# Nanobody variants against a Morganellaceae fimbrial operon regulator

An aspartate flanked by two aromatic residues on a helix marks the nanobody's site on this fimbrial operon regulator from Morganellaceae. All structures and binding effects described here are computed predictions, not measurements.

Target sequence: MIKYNVNEEFVRASQRVNDINKLIGFFLKDIRKSNNLTGEEIAKKLDISQQQWSRYERGVNKLSLDKLLVILLILDVSPHEVLDYLFDYIATEVKKENALDAMIFT

Starting nanobody: QVQLVESGGGVVQPGRSLRLSCAASGFIFSINRMGWYRQAPGKQRELVASINGPTGDTNYADSVKGRFTISRDNSKNTMYLQMNSLKPEDTAVYYCAKLRYSGYGFVVDYWGQGTQVTVSS

Predicted structure:
Amino acid sequence: MIKYNVNEEFVRASQRVNDINKLIGFFLKDIRKSNNLTGEEIAKKLDISQQQWSRYERGVNKLSLDKLLVILLILDVSPHEVLDYLFDYIATEVKKENALDAMIFT
Amino acid sequence: QVQLVESGGGVVQPGRSLRLSCAASGFIFSINRMGWYRQAPGKQRELVASINGPTGDTNYADSVKGRFTISRDNSKNTMYLQMNSLKPEDTAVYYCAKLRYSGYGFVVDYWGQGTQVTVSS
């Protein structure tokens, strides 16, 4: 059996799961507004309540992968673009917390 | 189709200011990291500044820290570079860029055509 030592960076990364849900929520809100949709209108497209949609936008409810993919299809957003954005956010926050300044740009 | 259109370049004296703009279309601007690069004659393109989408966190080349400010207005799909205290060394073609995360760093996904900035007495 292989044991791994949990380090502080791994613990901090795991604590970012709720931050990612909030970040996806802000992203969904911005994209919804860019498509000129109300919360009620997109909730109808997804066959959910407006209150449930509001919870996704605020990051209160965990968004399953299958629901996220359906939302992205409705909003005409590439899943690759969202993942690249999320990893940018994670990399940026990890670098800030570790006082590292070296983000590589090529 | 992705388009990046720079404007605001010109000829200015040392110590003056310019503001560059980059109008973006063909992608979801608000979620994408954007950047300004520059290429002086006979040199490689270099990062000047970058700004991530949702938080607006910035990175600057050491040579421009304290003089240049990158910003964005997601409601207008536009990125800006305020360039203060310009020096002759800032003379270059300035490029707007849409970046993506490659897993080990950021790479340019799309380039603008560039706008010339010339700083001379």

Numbering runs sequentially along each chain and follows no antibody convention. The aspartate is target Asp88. Every edit is made in the binder, and each trial is compared with the reference, the best design up to that point.

Trial 1. R33K with F106H is predicted to weaken binding. In the reference, Arg33 of CDR1 forms a salt bridge with target Asp88 and a hydrogen bond with Thr92, while Phe106 of CDR3 rests against target Asp88, Met103 and Phe105. The variant cannot be placed reliably, so the cost of either edit is unknown.

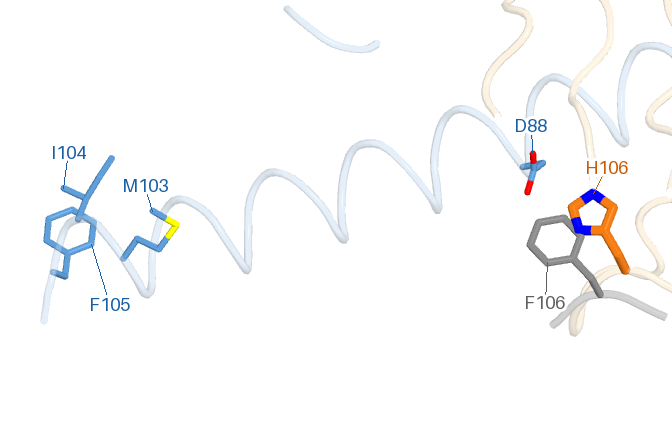
F106H is shown with the old side chain in gray, the new one in orange, and target Asp88, Met103, Ile104 and Phe105 in blue. These views use one predicted model apiece and draw its polar contacts as dashes; the text goes by what most predictions agree on, which may be fewer bonds.

Trial 2. D57E with F106S gives a predicted loss. Asp57 of CDR2 pairs with target Lys96 but lies near the like-charged Glu93. Glutamate extends that charge, and serine removes the ring at binder position 106. Either could matter, but the new contacts are uncertain.

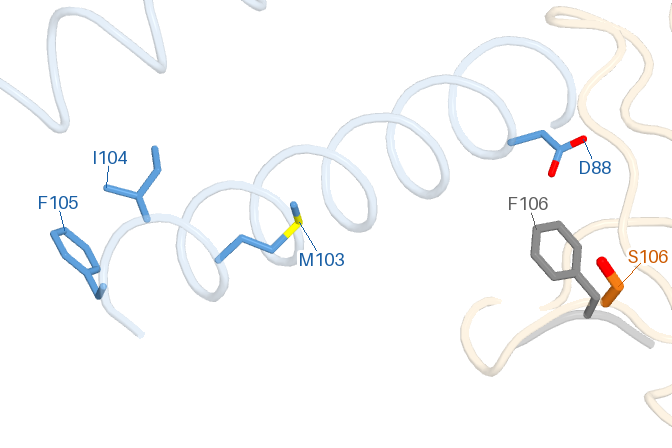
F106S is shown with target Asp88, Met103, Ile104 and Phe105.

Trial 3. I31Y with Y101W is expected to hurt. Binder Ile31, in CDR1, lies against target Phe27 and Tyr85, and Tyr101 of CDR3 against target Phe87 and Ala91. Both edits add bulk at hydrophobic contacts, though no dependable structure emerges to show crowding.

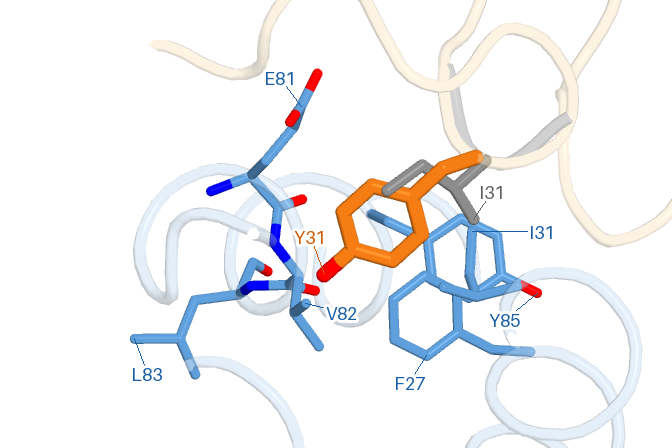
I31Y is overlaid on the reference pose near target Phe27, Ile31, Glu81 and Tyr85.

Trial 4. N32H with Y101W is predicted to stabilize the complex. Asn32 of CDR1 only grazes target Glu81, whereas histidine presses against it and forms a hydrogen bond. Binder Trp101 keeps the tyrosine's partners, and its larger ring also reaches target Phe10 and Asp84. Either edit may account for the gain, and both are carried forward.

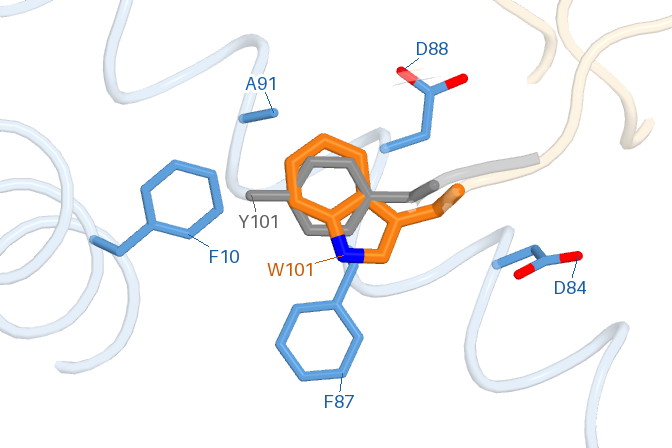
Y101W is shown with target Phe10, Asp84, Phe87 and Ala91.

Trial 5. R33F with P54L brings a large predicted loss. Phenylalanine cannot reproduce the salt bridge from binder Arg33 to target Asp88, and leucine replaces a rigid CDR2 proline seated on target Tyr85 and Tyr89. The variant's position is too uncertain to reveal new contacts.

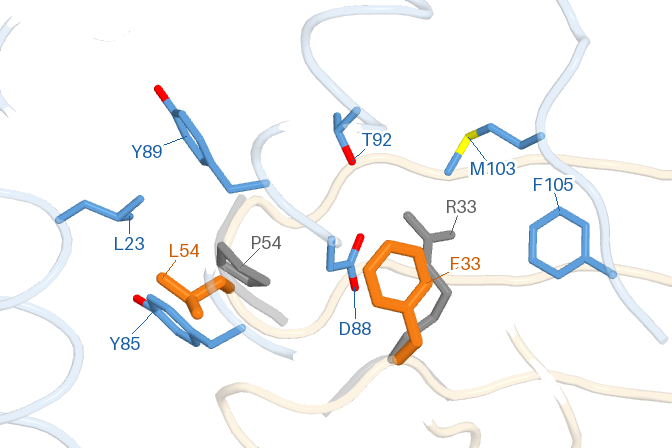
R33F and P54L are overlaid on the reference pose near target Tyr85, Asp88, Tyr89 and Thr92.

Trial 6. S50Y with F106Y is predicted to destabilize the complex severely. Ser50 of CDR2 and Phe106 of CDR3 both touch Phe105 in the target's C-terminal tail. Two enlarged side chains may not fit there, but the new arrangement is unresolved.

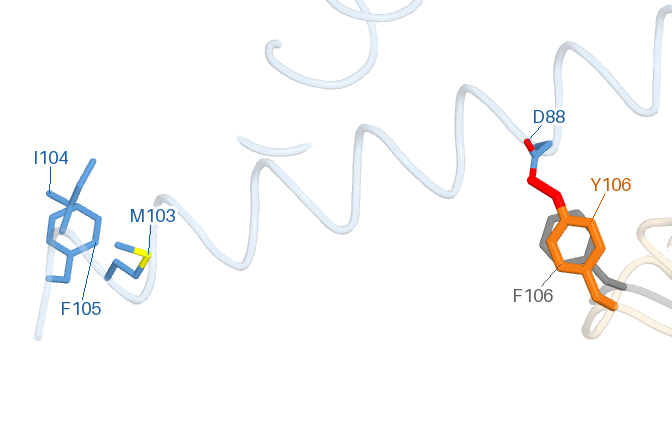
F106Y is shown with target Asp88, Met103, Ile104 and Phe105.

Trial 7. G53A is expected to help. Gly53 of CDR2 makes only glancing contact with target Asp88, while alanine sets a methyl group against target Tyr85. Added nonpolar contact, perhaps with a stiffer loop, is a plausible cause. Binder Ile31 also trades target Asp30 for target Ile31. The edit joins the reference.

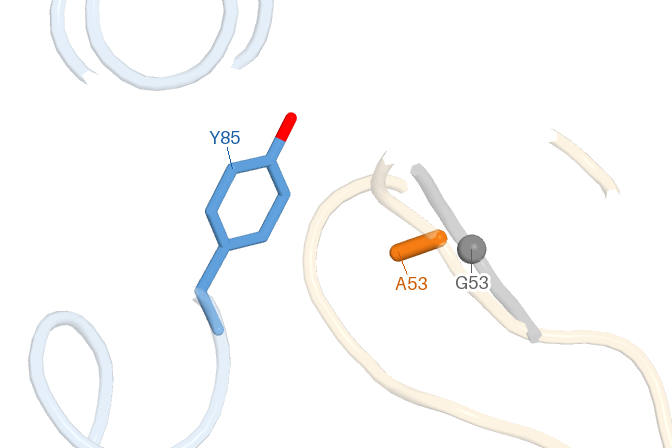
G53A is shown with target Tyr85.

Trial 8. W101R with F106Y is predicted to weaken binding sharply. Binder Trp101 covers target Asp84, Phe87 and Ala91, of which arginine retains only Phe87. Binder Tyr106 hydrogen-bonds to target Asp88 but gives up the tail, including backbone hydrogen bonds to Ile104 and Thr106. Lost contact at both positions may contribute.

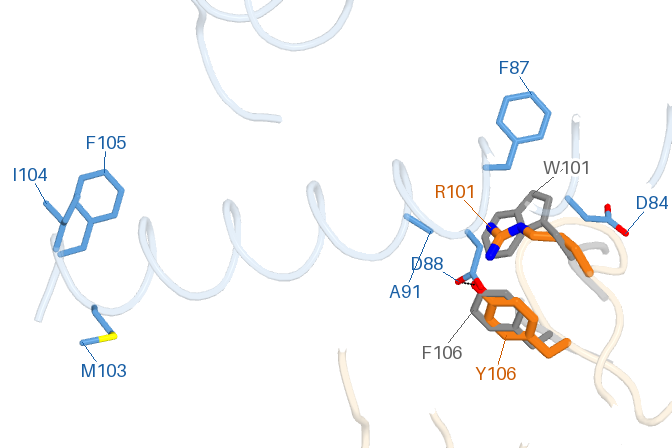
W101R and F106Y are shown with target Asp84, Phe87, Asp88, Ala91 and Phe105.

Trial 9. S50P results in a predicted loss. Unlike serine, proline makes no lasting contact with target Phe105, and binder Arg33, Asn59 and Leu99 lose that ring as well. Proline may distort the strand leading into the CDR2 loop.

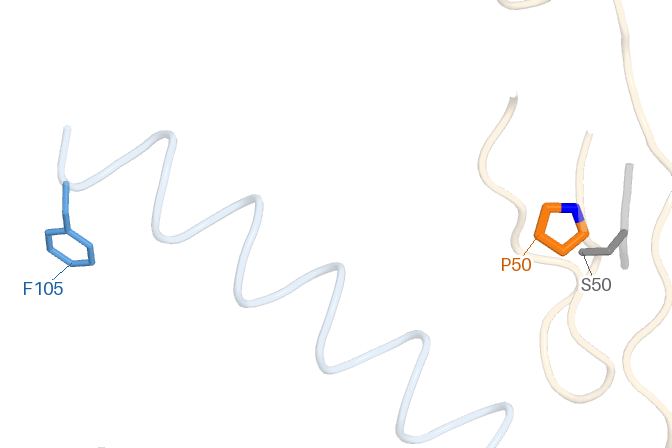
S50P is shown with target Phe105.

Trial 10. S30Q with L99G is predicted to destabilize the complex. Gln30 of CDR1 touches target Asp30 just as serine does, but Gly99 of CDR3 lacks the leucine's contact with target Phe105. The binder shifts, and its Arg33, Leu47 and Ser50 also leave that ring. The two edits' effects cannot be separated.

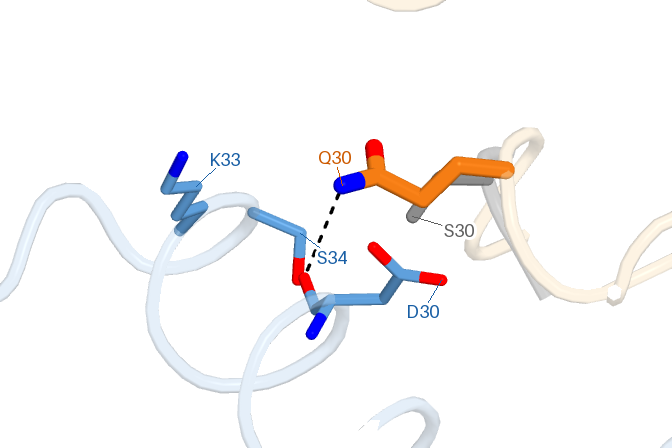
S30Q is shown with target Asp30, Lys33 and Ser34.

Trial 11. G105L leaves predicted binding essentially unchanged. Gly105 of CDR3 scarcely reaches target Ile104, whereas leucine lies against both Ile104 and Thr106. The extra contact at the target's chain end brings no evident benefit, and the reference keeps glycine.

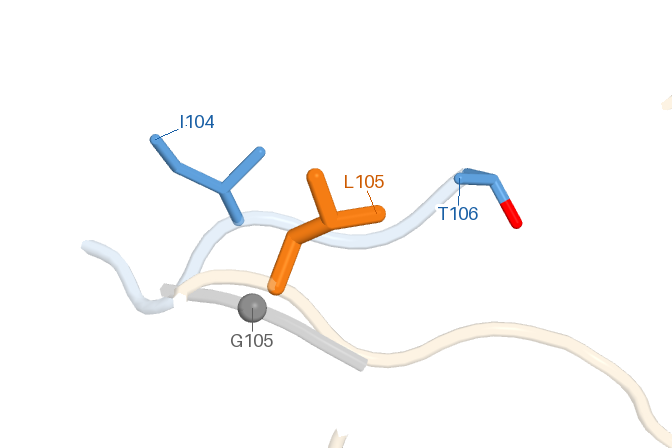
G105L is shown with target Ile104 and Thr106.

Trial 12. P54V is expected to hurt badly. Binder Pro54 sits on target Tyr85 and Tyr89, and the valine variant finds no credible placement. Since valine is also nonpolar, as is the leucine of trial 5, proline's ring shape or backbone restraint probably matters beyond hydrophobicity.

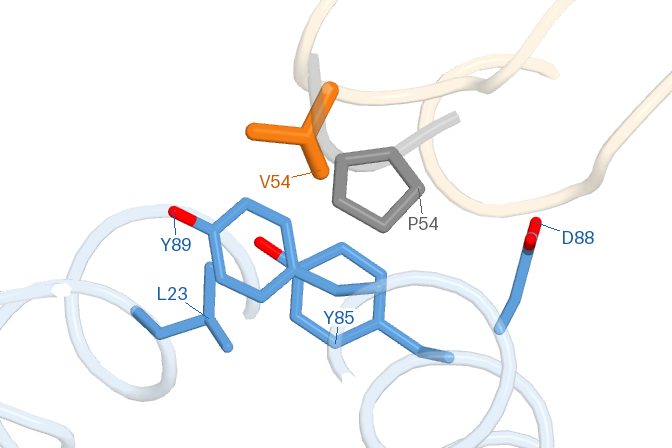
P54V is shown with target Leu23, Tyr85, Asp88 and Tyr89.

Trial 13. P54I with F106Y produces a large predicted loss. The edits replace the proline on the target's two tyrosines and the phenylalanine between target Asp88 and the tail. No new contacts can be assigned with confidence, but the result fits a preference for proline.

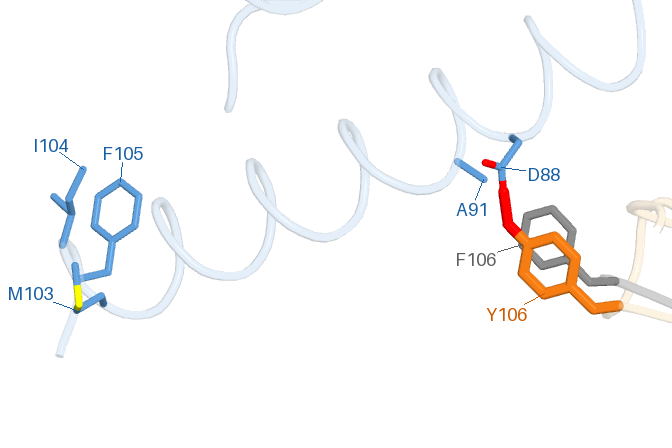
F106Y is shown with target Asp88, Ala91, Met103 and Phe105.

Trial 14. F106Y alone is predicted to weaken binding. Tyrosine gains a hydrogen bond to target Asp88 but loses the phenylalanine's contacts with target Met103 through Thr106, perhaps because the hydroxyl repositions the ring. The loss is smaller than in trials 8 and 13, implying that W101R and P54I add costs of their own.

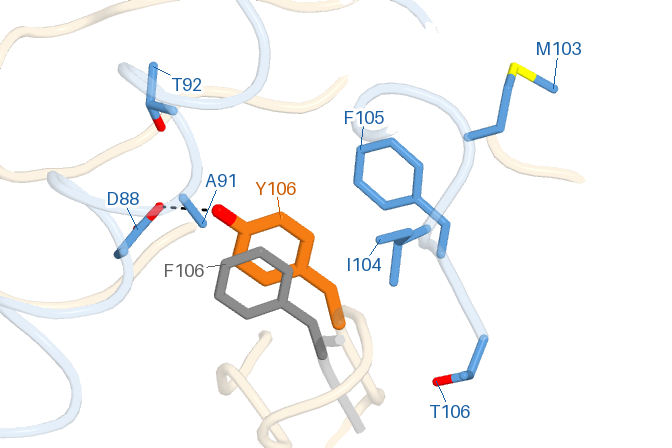
F106Y is shown with target Asp88, Ala91, Thr92 and Met103 through Thr106.

Trial 15. N52S with Y104V is predicted to strengthen binding. In CDR2, Asn52 hydrogen-bonds to target Thr92, whereas serine bonds to Asp88, as the backbone of binder Ala53 now does too. In CDR3, Tyr104 merely brushes target Ile104, while valine makes a backbone-to-backbone hydrogen bond with target Tyr4. Binder Asn59 gains a bond to target Lys95. These contacts appear to outweigh losses at target Thr92 and Phe105. Both edits are kept, with neither credited alone.

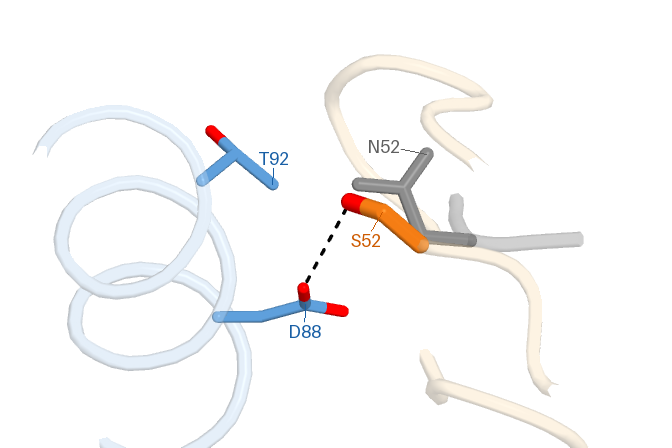
N52S is shown with target Asp88 and Thr92.

Trial 16. S52Y is predicted to destabilize the complex greatly. The serine's hydrogen bond to target Asp88 disappears, although tyrosine touches Asp88, Tyr89 and Thr92 and bonds to the target backbone at Tyr85 and Tyr89. The binder moves, and CDR1 contacts with target Ile31, Ser34 and Glu81 are lost or rearranged. The bulky ring may fit only by displacing the wider interface.

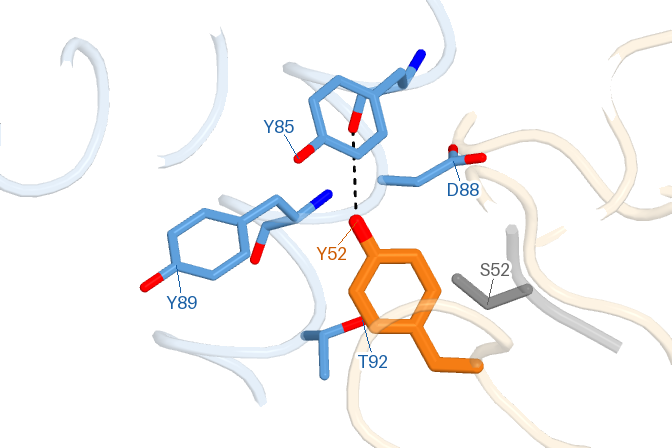
S52Y is shown with target Tyr85, Asp88, Tyr89 and Thr92.

Trial 17. T55E with W101L is expected to hurt severely. Thr55 of CDR2 rests on target Tyr89 and Thr92, and binder Trp101 now spans target Tyr4, Val6, Phe10, Asp84 and Phe87. Glutamate adds negative charge near an acidic helix and leucine offers less surface, but without a trustworthy pose both explanations are tentative.

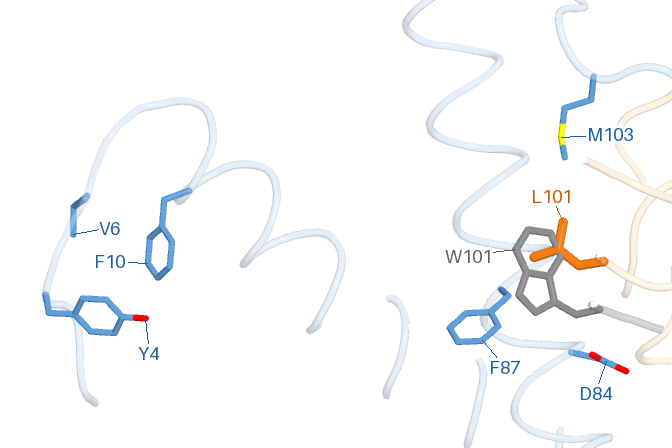
W101L is shown with target Tyr4, Val6, Phe10, Asp84 and Phe87.

The best design overall is that of trial 15, carrying N32H, N52S, G53A, Y101W and Y104V. It represents a large predicted gain over the start, and its interface is modelled with moderate confidence.

Final nanobody: QVQLVESGGGVVQPGRSLRLSCAASGFIFSIHRMGWYRQAPGKQRELVASISAPTGDTNYADSVKGRFTISRDNSKNTMYLQMNSLKPEDTAVYYCAKLRWSGVGFVVDYWGQGTQVTVSS

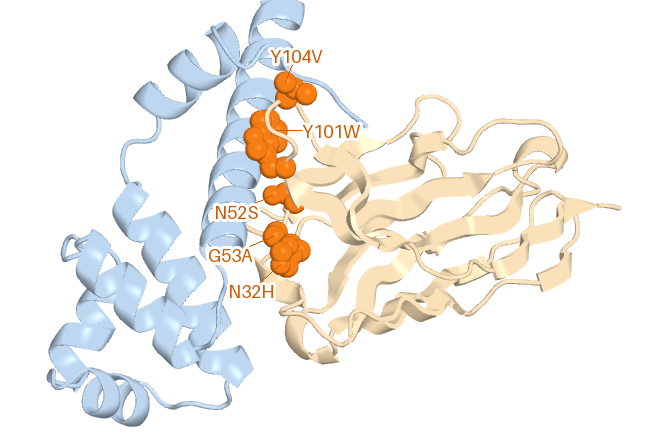
The final complex is shown with the target in pale blue, the binder in pale orange, and side chains that differ from the start as orange spheres.

For this target, the predictions favor a binder that gives Asp88 polar partners and covers the aromatic surfaces around it. Binder Arg33 supplies the positive charge, while a small Ser52 and the Ala53 backbone supply hydrogen bonds. Compact nonpolar side chains at binder Ile31, Ala53 and Pro54 cover target Phe27, Tyr85 and Tyr89. A broad aromatic at binder position 101 suits target Tyr4, Val6, Phe10 and Phe87, and phenylalanine at binder position 106 suits target Phe87 and Asp88. Further out, binder His32 bonds to target Glu81, binder Asp57 and Asn59 engage target Lys95, and the binder's Val104 backbone pairs with target Tyr4.

The predictions disfavor replacing binder Pro54, or introducing proline at position 50 or tyrosine at 52 or 106. They do not appear to require contact with the target's tail, which the final interface lacks, and they do not reward extra local contacts that displace the rest of the binder.